Side-chain changes at the interface of a nanobody and an SRCR domain-containing protein

The target was an SRCR domain-containing protein from Capitella teleta, or possibly one domain of it: MGGYVKVYYQGSYHTVCDDDWDDNDARVVCRNLGFSDGVAVCCAAYGSGYEAILLDNVRCTGSEANLAHCAHNGVYNENCSHSEDAGVLCY

The starting binder was a nanobody (VHH): QVKLQESGGGLVQPGGSLRLSCASSVPVSDLVFVGWYRQAPGKQRELVAGIVFNGVLLYADSVKGRFTISRDDAKNTVFLQMNSLTTEDTAVYYCNALKRIGKANRPYWGQGTQVTVSS

Structure prediction before any mutation:
């Protein structure tokens, strides 16, 4: 399964910037969706959203229950465009 | 920089077969993922089949049992054997690869090859 990442926050979905987006981050997303593992994808390769960009520089260890528990630069603290939307390939 | 060149598309009758090829400018073993996506008119691009770096094979539910992905490492080529084709399989088929550069997996796409299943 592949696509861009959406995160629910304060009543709406948001996207995530691909700065520092790596396989540990993808694993958290994919396991939360019920997959065994995942690989990170940059550059809106599997699509981009229209939603506001919520997170930048997400730094998961890979064992968190969901993205909300991962370190990041704070909500809406980003300098990105949707050409930089983070994605995953889950397997 | 990965260059991907698809071939093997065309027009085929329902129940027929086609074999798609994707030639890569780099060894397939250098790729985190290589596979096939397709896009029908008015639809989103969707995964059809792929090979993950650890050997895991992925197939869309709609193609399981009919399509087979394989690779020839000596030729840097990935194949998609498509059997028992239906009109629902009509789409442009794109080869996709992910190559690790630093911490990131960068995507590369071919130009696409048209598959048309029609009486």
């Amino acid at each position: 399964m592949g696509g861009y990442v959406k995160v629910y926050y304060q009543g709406s979905y948001h996207t995530v910037c691909d700065d520092d987006w790596d396989d540990n981050d993808a694993r958290v997303v994919c396991r939360n969706l019920g997959f065994s593992d995942g690989v990170a994808v940059c550059c809106a390769a599997y699509g981009s959203g229209y939603e506001a960009i919520l997170l930048d520089n997400v730094r998961c260890t890979g064992s968190e229950a969901n993205l909300a528990h991962c370190a990041h630069n704070g909500v809406y603290n980003e300098n990105c465009s949707h050409s930089e939307d983070a994605g995953v390939l889950c397997y | 920089q990965v260059k991907l060149q698809e071939s093997g598309g065309g027009l085929v009758q329902p129940g027929g077969s086609l074999r798609l090829s994707c030639a890569s400018s780099v060894p397939v073993s250098d790729l985190v993922f290589v596979g096939w996506y397709r896009q029908a008119p008015g639809k989103q691009r969707e995964l059809v089949a792929g090979i993950v770096f650890n050997g895991v094979l992925l197939y869309a539910d709609s193609v399981k049992g009919r399509f087979t992905i394989s690779r020839d490492d000596a030729k840097n080529t990935v194949f998609l054997q498509m059997n028992s084709l239906t009109t629902e399989d009509t789409a442009v088929y794109y080869c996709n690869a992910l190559k690790r550069i630093g911490k990131a997996n960068r995507p590369y796409w071919g130009q696409g090859t048209q598959v048309t299943v029609s009486s």

Residues are numbered sequentially along each chain, without an antibody numbering scheme. All structures were predicted, and every outcome came from a computed assessment of their interfaces, with nothing measured.

The site centred on the target's strand residues Val39, Ala40, Val41, Leu89 and Tyr91, bordered by Asp23 in a helix and by a loop bearing Cys42, Ala45 and Tyr46. In the starting model, the binder's CDR1 lay against Val39 and Leu89, and CDR2 covered Leu89 and Tyr91. CDR3 reached Asp23, Ala40, Val41 and the loop, while the binder's framework residues Tyr37 and Trp109 met target Tyr46. Each candidate was made from and compared with the current lead, initially the starting design.

1. Val32Ile/Leu98Gly ranked far worse than the starting design. Binder Val32 in CDR1 had rested on target Val39, and Leu98 in CDR3 on target Val41, but the candidate could not be placed reliably. Glycine removes a hydrophobic side chain and loosens the backbone, making it the likelier cause, although the changes were not separated.

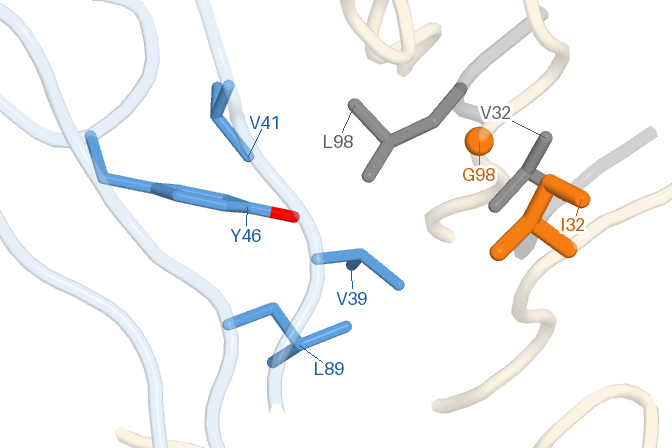
Leu98Gly and Val32Ile near target Val39, Val41, Tyr46 and Leu89, with old side chains in gray, new ones in orange and target residues in blue. Dashes in these pictures mark polar contacts in a single prediction; the text counts only contacts that most of the models share.

2. Val32Lys ranked better and became the current lead. The lysine kept valine's contact with target Val39 and added a salt bridge to target Asp23, while binder Leu98 gained contact with target Tyr46. Lysine probably suited this border of the site because its hydrocarbon stem can cover a nonpolar residue while its charged tip reaches an acid.

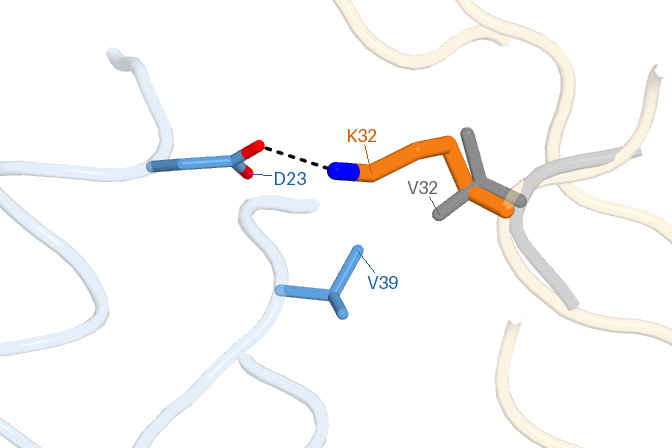
Val32Lys beside target Asp23 and Val39.

3. With Val52Phe/Leu58Asn/Pro107Ala, computed binding went down. In CDR2, Phe52 extended valine's contact with target Tyr91 to Val39 and Leu89, and binder Asn54 gained a hydrogen bond to Tyr91. However, Asn58 gave up leucine's packing against target Leu89 and Tyr91 and only grazed Met1 and Cys90. In CDR3, Ala107 kept little of proline's contact with target Cys43 and Ala45. The lost packing may have outweighed the gains.

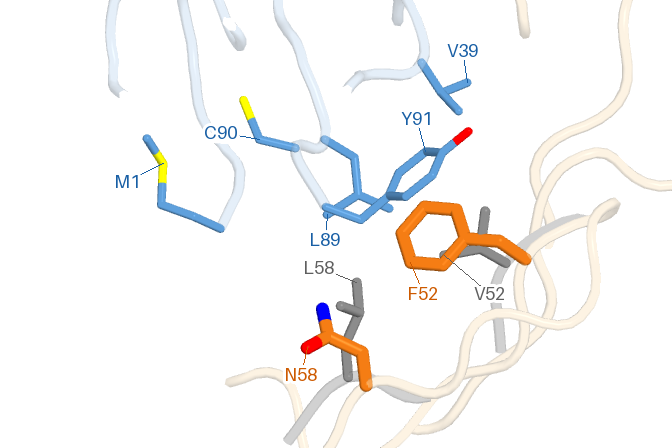
Val52Phe and Leu58Asn with target Met1, Val39, Leu89, Cys90 and Tyr91.

4. Leu58Glu/Tyr59Val/Asn96Lys ranked far worse, and no dependable complex emerged. In the current lead, Leu58 covered target Leu89 and Tyr91, Asn96 in CDR3 hydrogen-bonded to target Tyr46, and binder Tyr59 made no lasting contact. Placing charges at two uncharged contacts plausibly caused the damage.

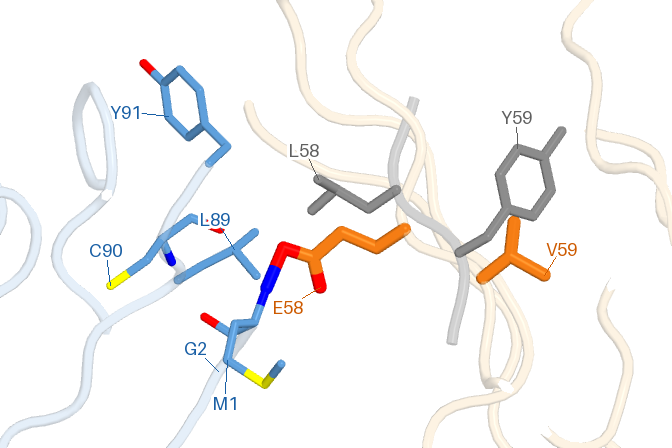
Leu58Glu and Tyr59Val with target Met1, Gly2, Leu89, Cys90 and Tyr91.

5. Leu58Arg/Arg106Thr/Pro107Asp sent computed binding sharply down and left the binder's position uncertain. Binder Arg106 had only brushed target Cys42 and Cys43, whereas Leu58 and Pro107 had both supplied nonpolar packing. Charged groups are costly to bury, so those two replacements seemed the more likely liabilities.

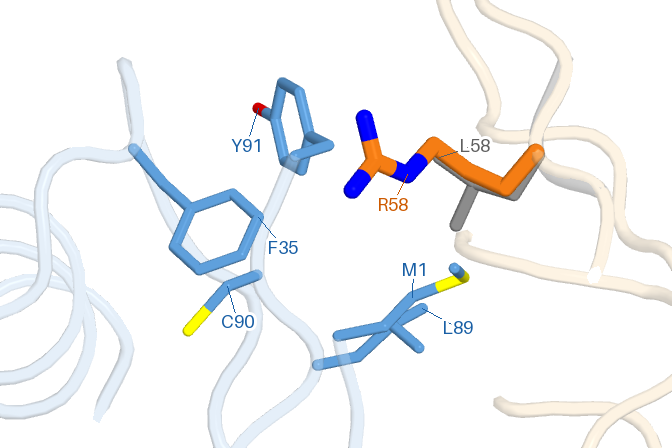
Leu58Arg, laid onto the earlier design's pose, with target Met1, Phe35, Leu89, Cys90 and Tyr91.

6. Phe33Tyr/Asn105Ser ranked about the same and was not carried forward. In CDR1, Tyr33 lay against target Leu89 as phenylalanine had. In CDR3, Ser105 traded asparagine's hydrogen bonds to target Asp23 and the Ala40 backbone for backbone-to-backbone bonds with Ala40 and Cys42. Other CDR3 residues gained packing while binder Trp109 left target Tyr46, suggesting a roughly even exchange.

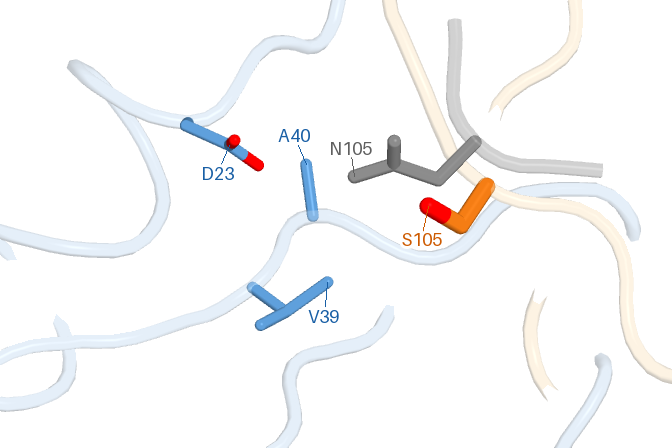
Asn105Ser beside target Asp23, Val39 and Ala40.

7. Val52Asn/Leu58Ile/Asn105Asp ranked far worse, with no credible bound arrangement. Binder Val52 and Leu58 had both contacted target Tyr91, and the changes made the first polar and reshaped the second. Asp105 also put a negative charge where asparagine had bonded to target Asp23, so repulsion may have contributed.

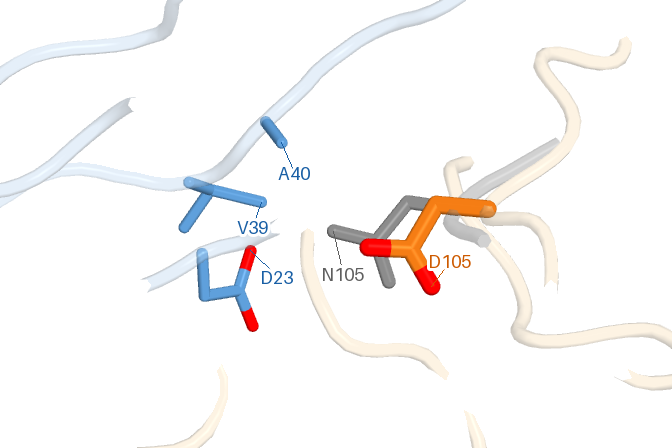
Asn105Asp, superimposed on the earlier design's pose, with target Asp23, Val39 and Ala40.

8. Leu98Arg alone drove computed binding far down. The leucine had sat against target Val41 and Tyr46, and with arginine the binder no longer docked convincingly. This single change suggested that the nonpolar middle of the site could not accommodate a long, charged side chain.

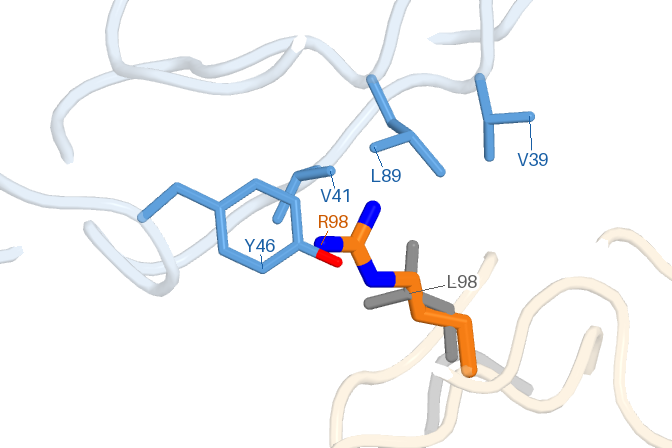
Leu98Arg, laid onto the earlier design's pose, among target Val39, Val41, Tyr46 and Leu89.

9. Phe33Leu/Val56Ile/Pro107Gln ranked far below the current lead. The original residues had packed against target Leu89, Tyr91 and the Cys43 and Ala45 pair, respectively. Losing an aromatic ring or proline's rigidity could have mattered, but without a trustworthy model of the complex the cause remained unresolved.

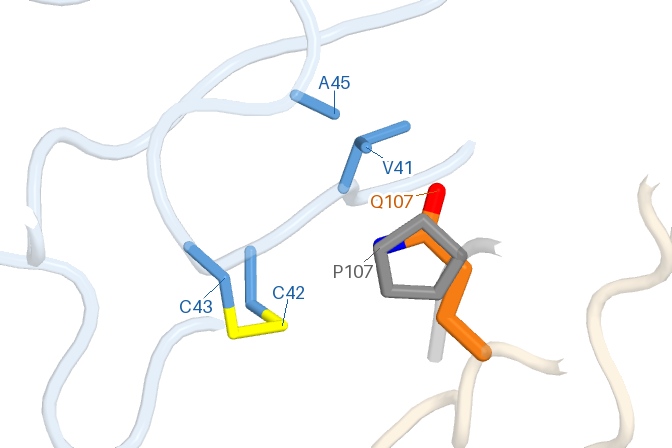
Pro107Gln near target Val41, Cys42, Cys43 and Ala45.

10. With Asn105Ser/Pro107Ala, computed binding went up, and the candidate became the current lead. Ser105 again gave up the bond to target Asp23 and paired its backbone with Ala40 and Cys42, while Ala107 shed proline's packing and only skimmed target Ala45. Binder Leu98, Lys103 and Ala104 gained contacts with target Leu89, Asp20 and Ala40, respectively. Candidate 6 had made the same gains without ranking better, but this time binder Trp109 stayed on target Tyr46. Removing proline may have helped CDR3 settle, although neither change was tested alone.

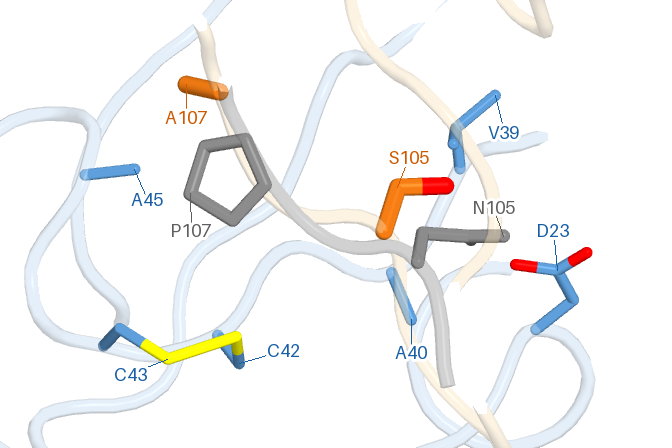
Asn105Ser and Pro107Ala with target Asp23, Val39, Ala40, Cys42, Cys43 and Ala45.

11. Phe53Met/Leu98Arg/Lys103Asn ranked far worse and yielded no well-defined complex. Binder Phe53 had been peripheral, but Leu98 had contacted target Val41, Tyr46 and Leu89, and Lys103 had lain against target Asp20 and Asp22, forming a salt bridge to the former. Given candidate 8, the arginine was probably sufficient explanation, leaving the value of that salt bridge unknown.

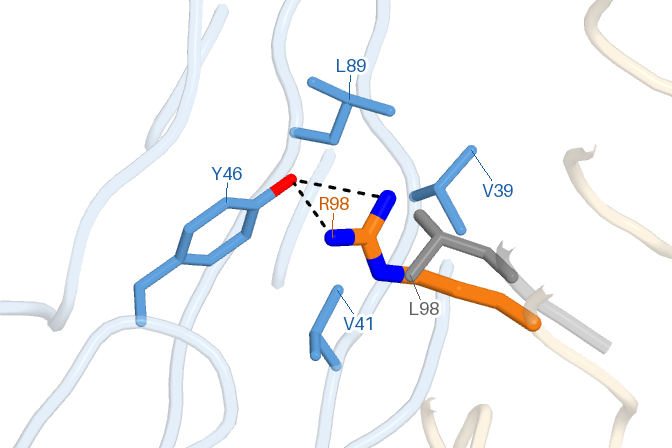
Leu98Arg among target Val39, Val41, Tyr46 and Leu89.

12. Phe33Tyr/Val52Phe/Arg106Thr ranked better and took over as the current lead. Tyr33 kept the contact with target Leu89, and Phe52 spread across target Val39, Leu89 and Tyr91, where valine had reached only Tyr91. Thr106 touched target Cys42 and Cys43 more lightly than arginine had. Binder Leu98, Ile101 and Ala107 gained contacts with target Val39, Cys42 and Tyr46, respectively, while the framework lost its contacts with Tyr46 and binder Ala104 left target Val41. Broader hydrophobic coverage by Phe52 was a plausible contributor, perhaps masked by its companions in candidate 3, but was never isolated.

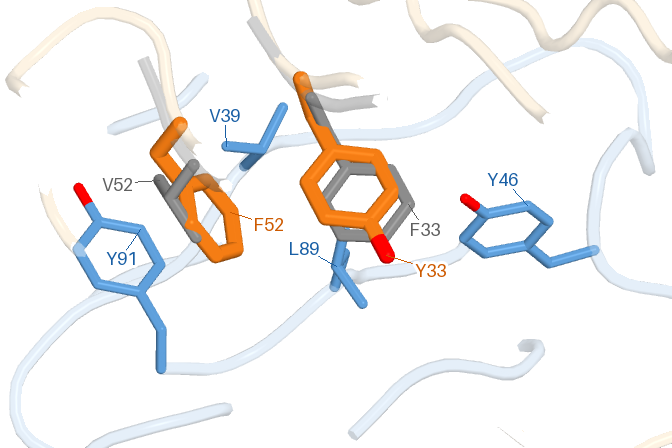
Val52Phe and Phe33Tyr with target Val39, Tyr46, Leu89 and Tyr91.

13. Ala107Phe brought computed binding down. The ring kept alanine's contact with target Tyr46 and also reached Val41, but Tyr46 lost both its hydrogen bond to binder Asn96 and its packing with binder Leu98. The added bulk appeared to displace interactions worth more than the one it supplied.

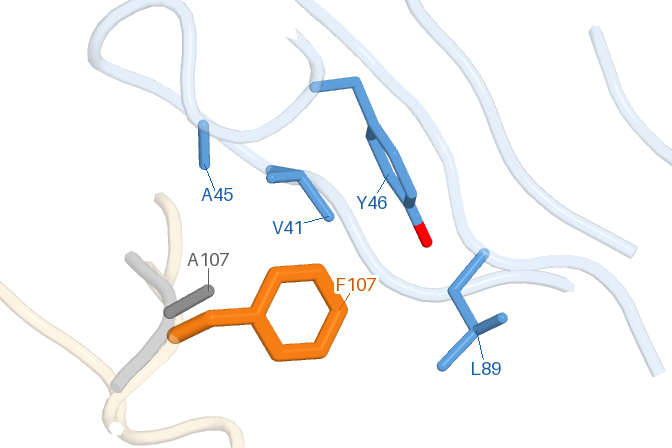
Ala107Phe beside target Val41, Ala45, Tyr46 and Leu89.

14. Tyr33Leu/Leu58Met/Asn96Asp ranked worse. Met58 preserved the contact with target Tyr91, and Asp96 the hydrogen bond to target Tyr46, which also regained its bond to binder Tyr37. Leu33, however, scarcely reached target Leu89, against which tyrosine had packed. Binder Phe52 and Leu98 also withdrew from that residue, and Val56 from target Tyr91. Thinner coverage of the hydrophobic strands was the likeliest explanation.

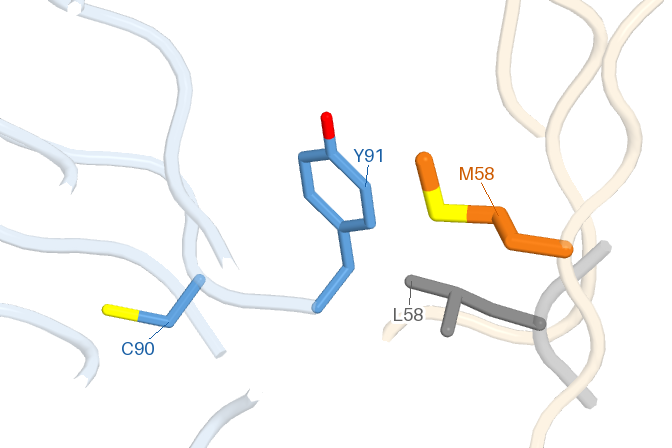
Leu58Met beside target Cys90 and Tyr91.

15. Thr106Asn left computed binding essentially unchanged, and the current lead stood. Asparagine fitted more closely against target Cys42 and Cys43 than threonine had, and binder Ala104 regained target Val41. Closer contact at this part of the loop apparently added little.

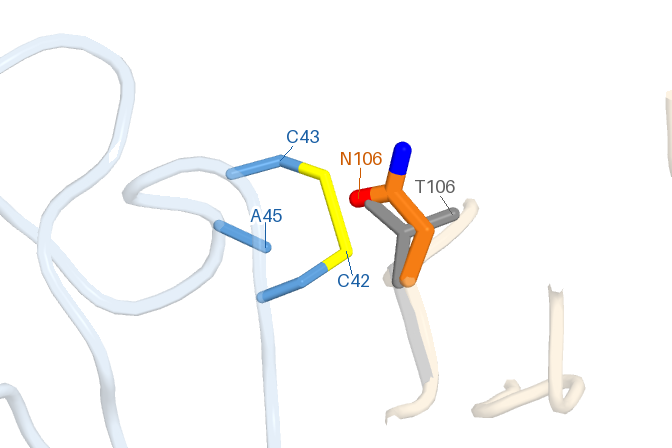
Thr106Asn near target Cys42, Cys43 and Ala45.

16. For Asn54Asp/Leu98Arg, computed binding went steeply down, and no reliable binding mode was found. Binder Asn54 had hydrogen-bonded to target Tyr91, while Leu98 had spanned target Val39, Val41, Tyr46 and Leu89. The result matched the other candidates carrying Arg98 and therefore said little about Asp54.

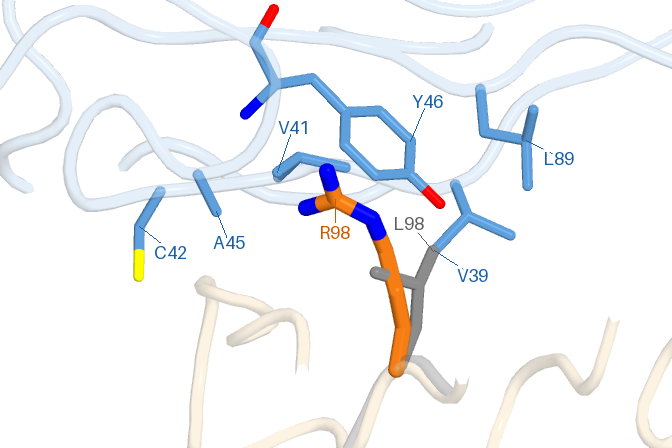
Leu98Arg, overlaid on the earlier design's pose, with target Val39, Val41, Cys42, Ala45, Tyr46 and Leu89.

17. Asn54Phe/Ala104Met ranked far worse. Phe54 replaced the hydrogen bond to target Tyr91 with packing, and Met104 added target Asp18 to alanine's contacts with Trp21, Ala40 and Cys42. Binder Arg100 gained a salt bridge to target Asp23, but Lys103 lost its bridge to target Asp20, and Leu98 left target Val39. The larger side chains may have disturbed the fit, although the contacts did not fully explain so large a drop.

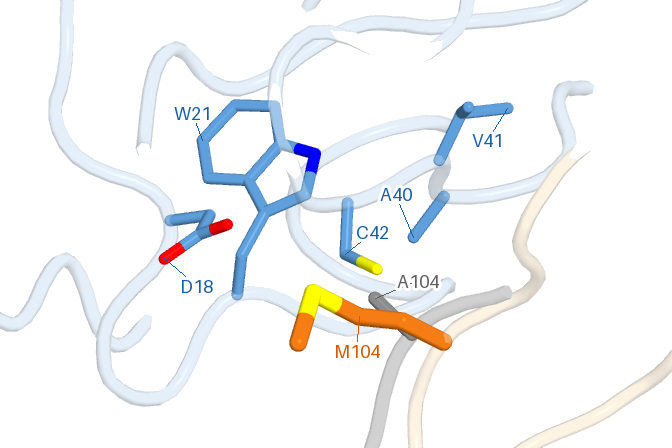
Ala104Met among target Asp18, Trp21, Ala40, Val41 and Cys42.

The best design overall was candidate 12, which carried Val32Lys/Phe33Tyr/Val52Phe/Asn105Ser/Arg106Thr/Pro107Ala. It ranked far better than the starting design, and its interface was predicted with confidence.

Its sequence was: QVKLQESGGGLVQPGGSLRLSCASSVPVSDLKYVGWYRQAPGKQRELVAGIFFNGVLLYADSVKGRFTISRDDAKNTVFLQMNSLTTEDTAVYYCNALKRIGKASTAYWGQGTQVTVSS

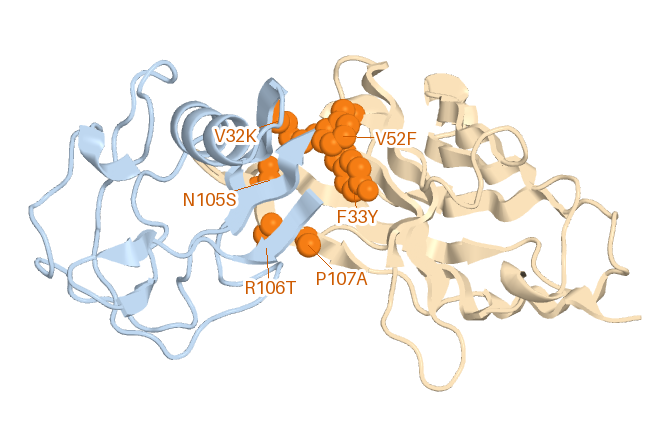
The whole final complex, with the target in pale blue, the binder in pale orange and the side chains that differ from the start as orange spheres.

The predictions favored a binder that covered the target's Val39, Val41, Tyr46, Leu89 and Tyr91 with nonpolar side chains. Binder Leu98 was central, supported by aromatic rings at positions 33 and 52 and by aliphatic residues at 56 and 58. Around this patch, they favored lysine at binder position 32 to pair with target Asp23. The best design also kept a salt bridge from Lys103 to target Asp20 and hydrogen bonds from Asn54 and Asn96 to target Tyr91 and Tyr46, though none of these was tested alone. Small residues at binder positions 104, 105 and 107 accompanied backbone pairing with target Ala40 and Cys42, while position 106 accepted threonine or asparagine about equally. The clearest changes to avoid were arginine at 98 and phenylalanine at 107. On the weaker evidence of combined changes, the predictions also disfavored glycine at 98, polar or charged residues at 58, leucine at 33, an acid at 105 and added bulk at 54 and 104.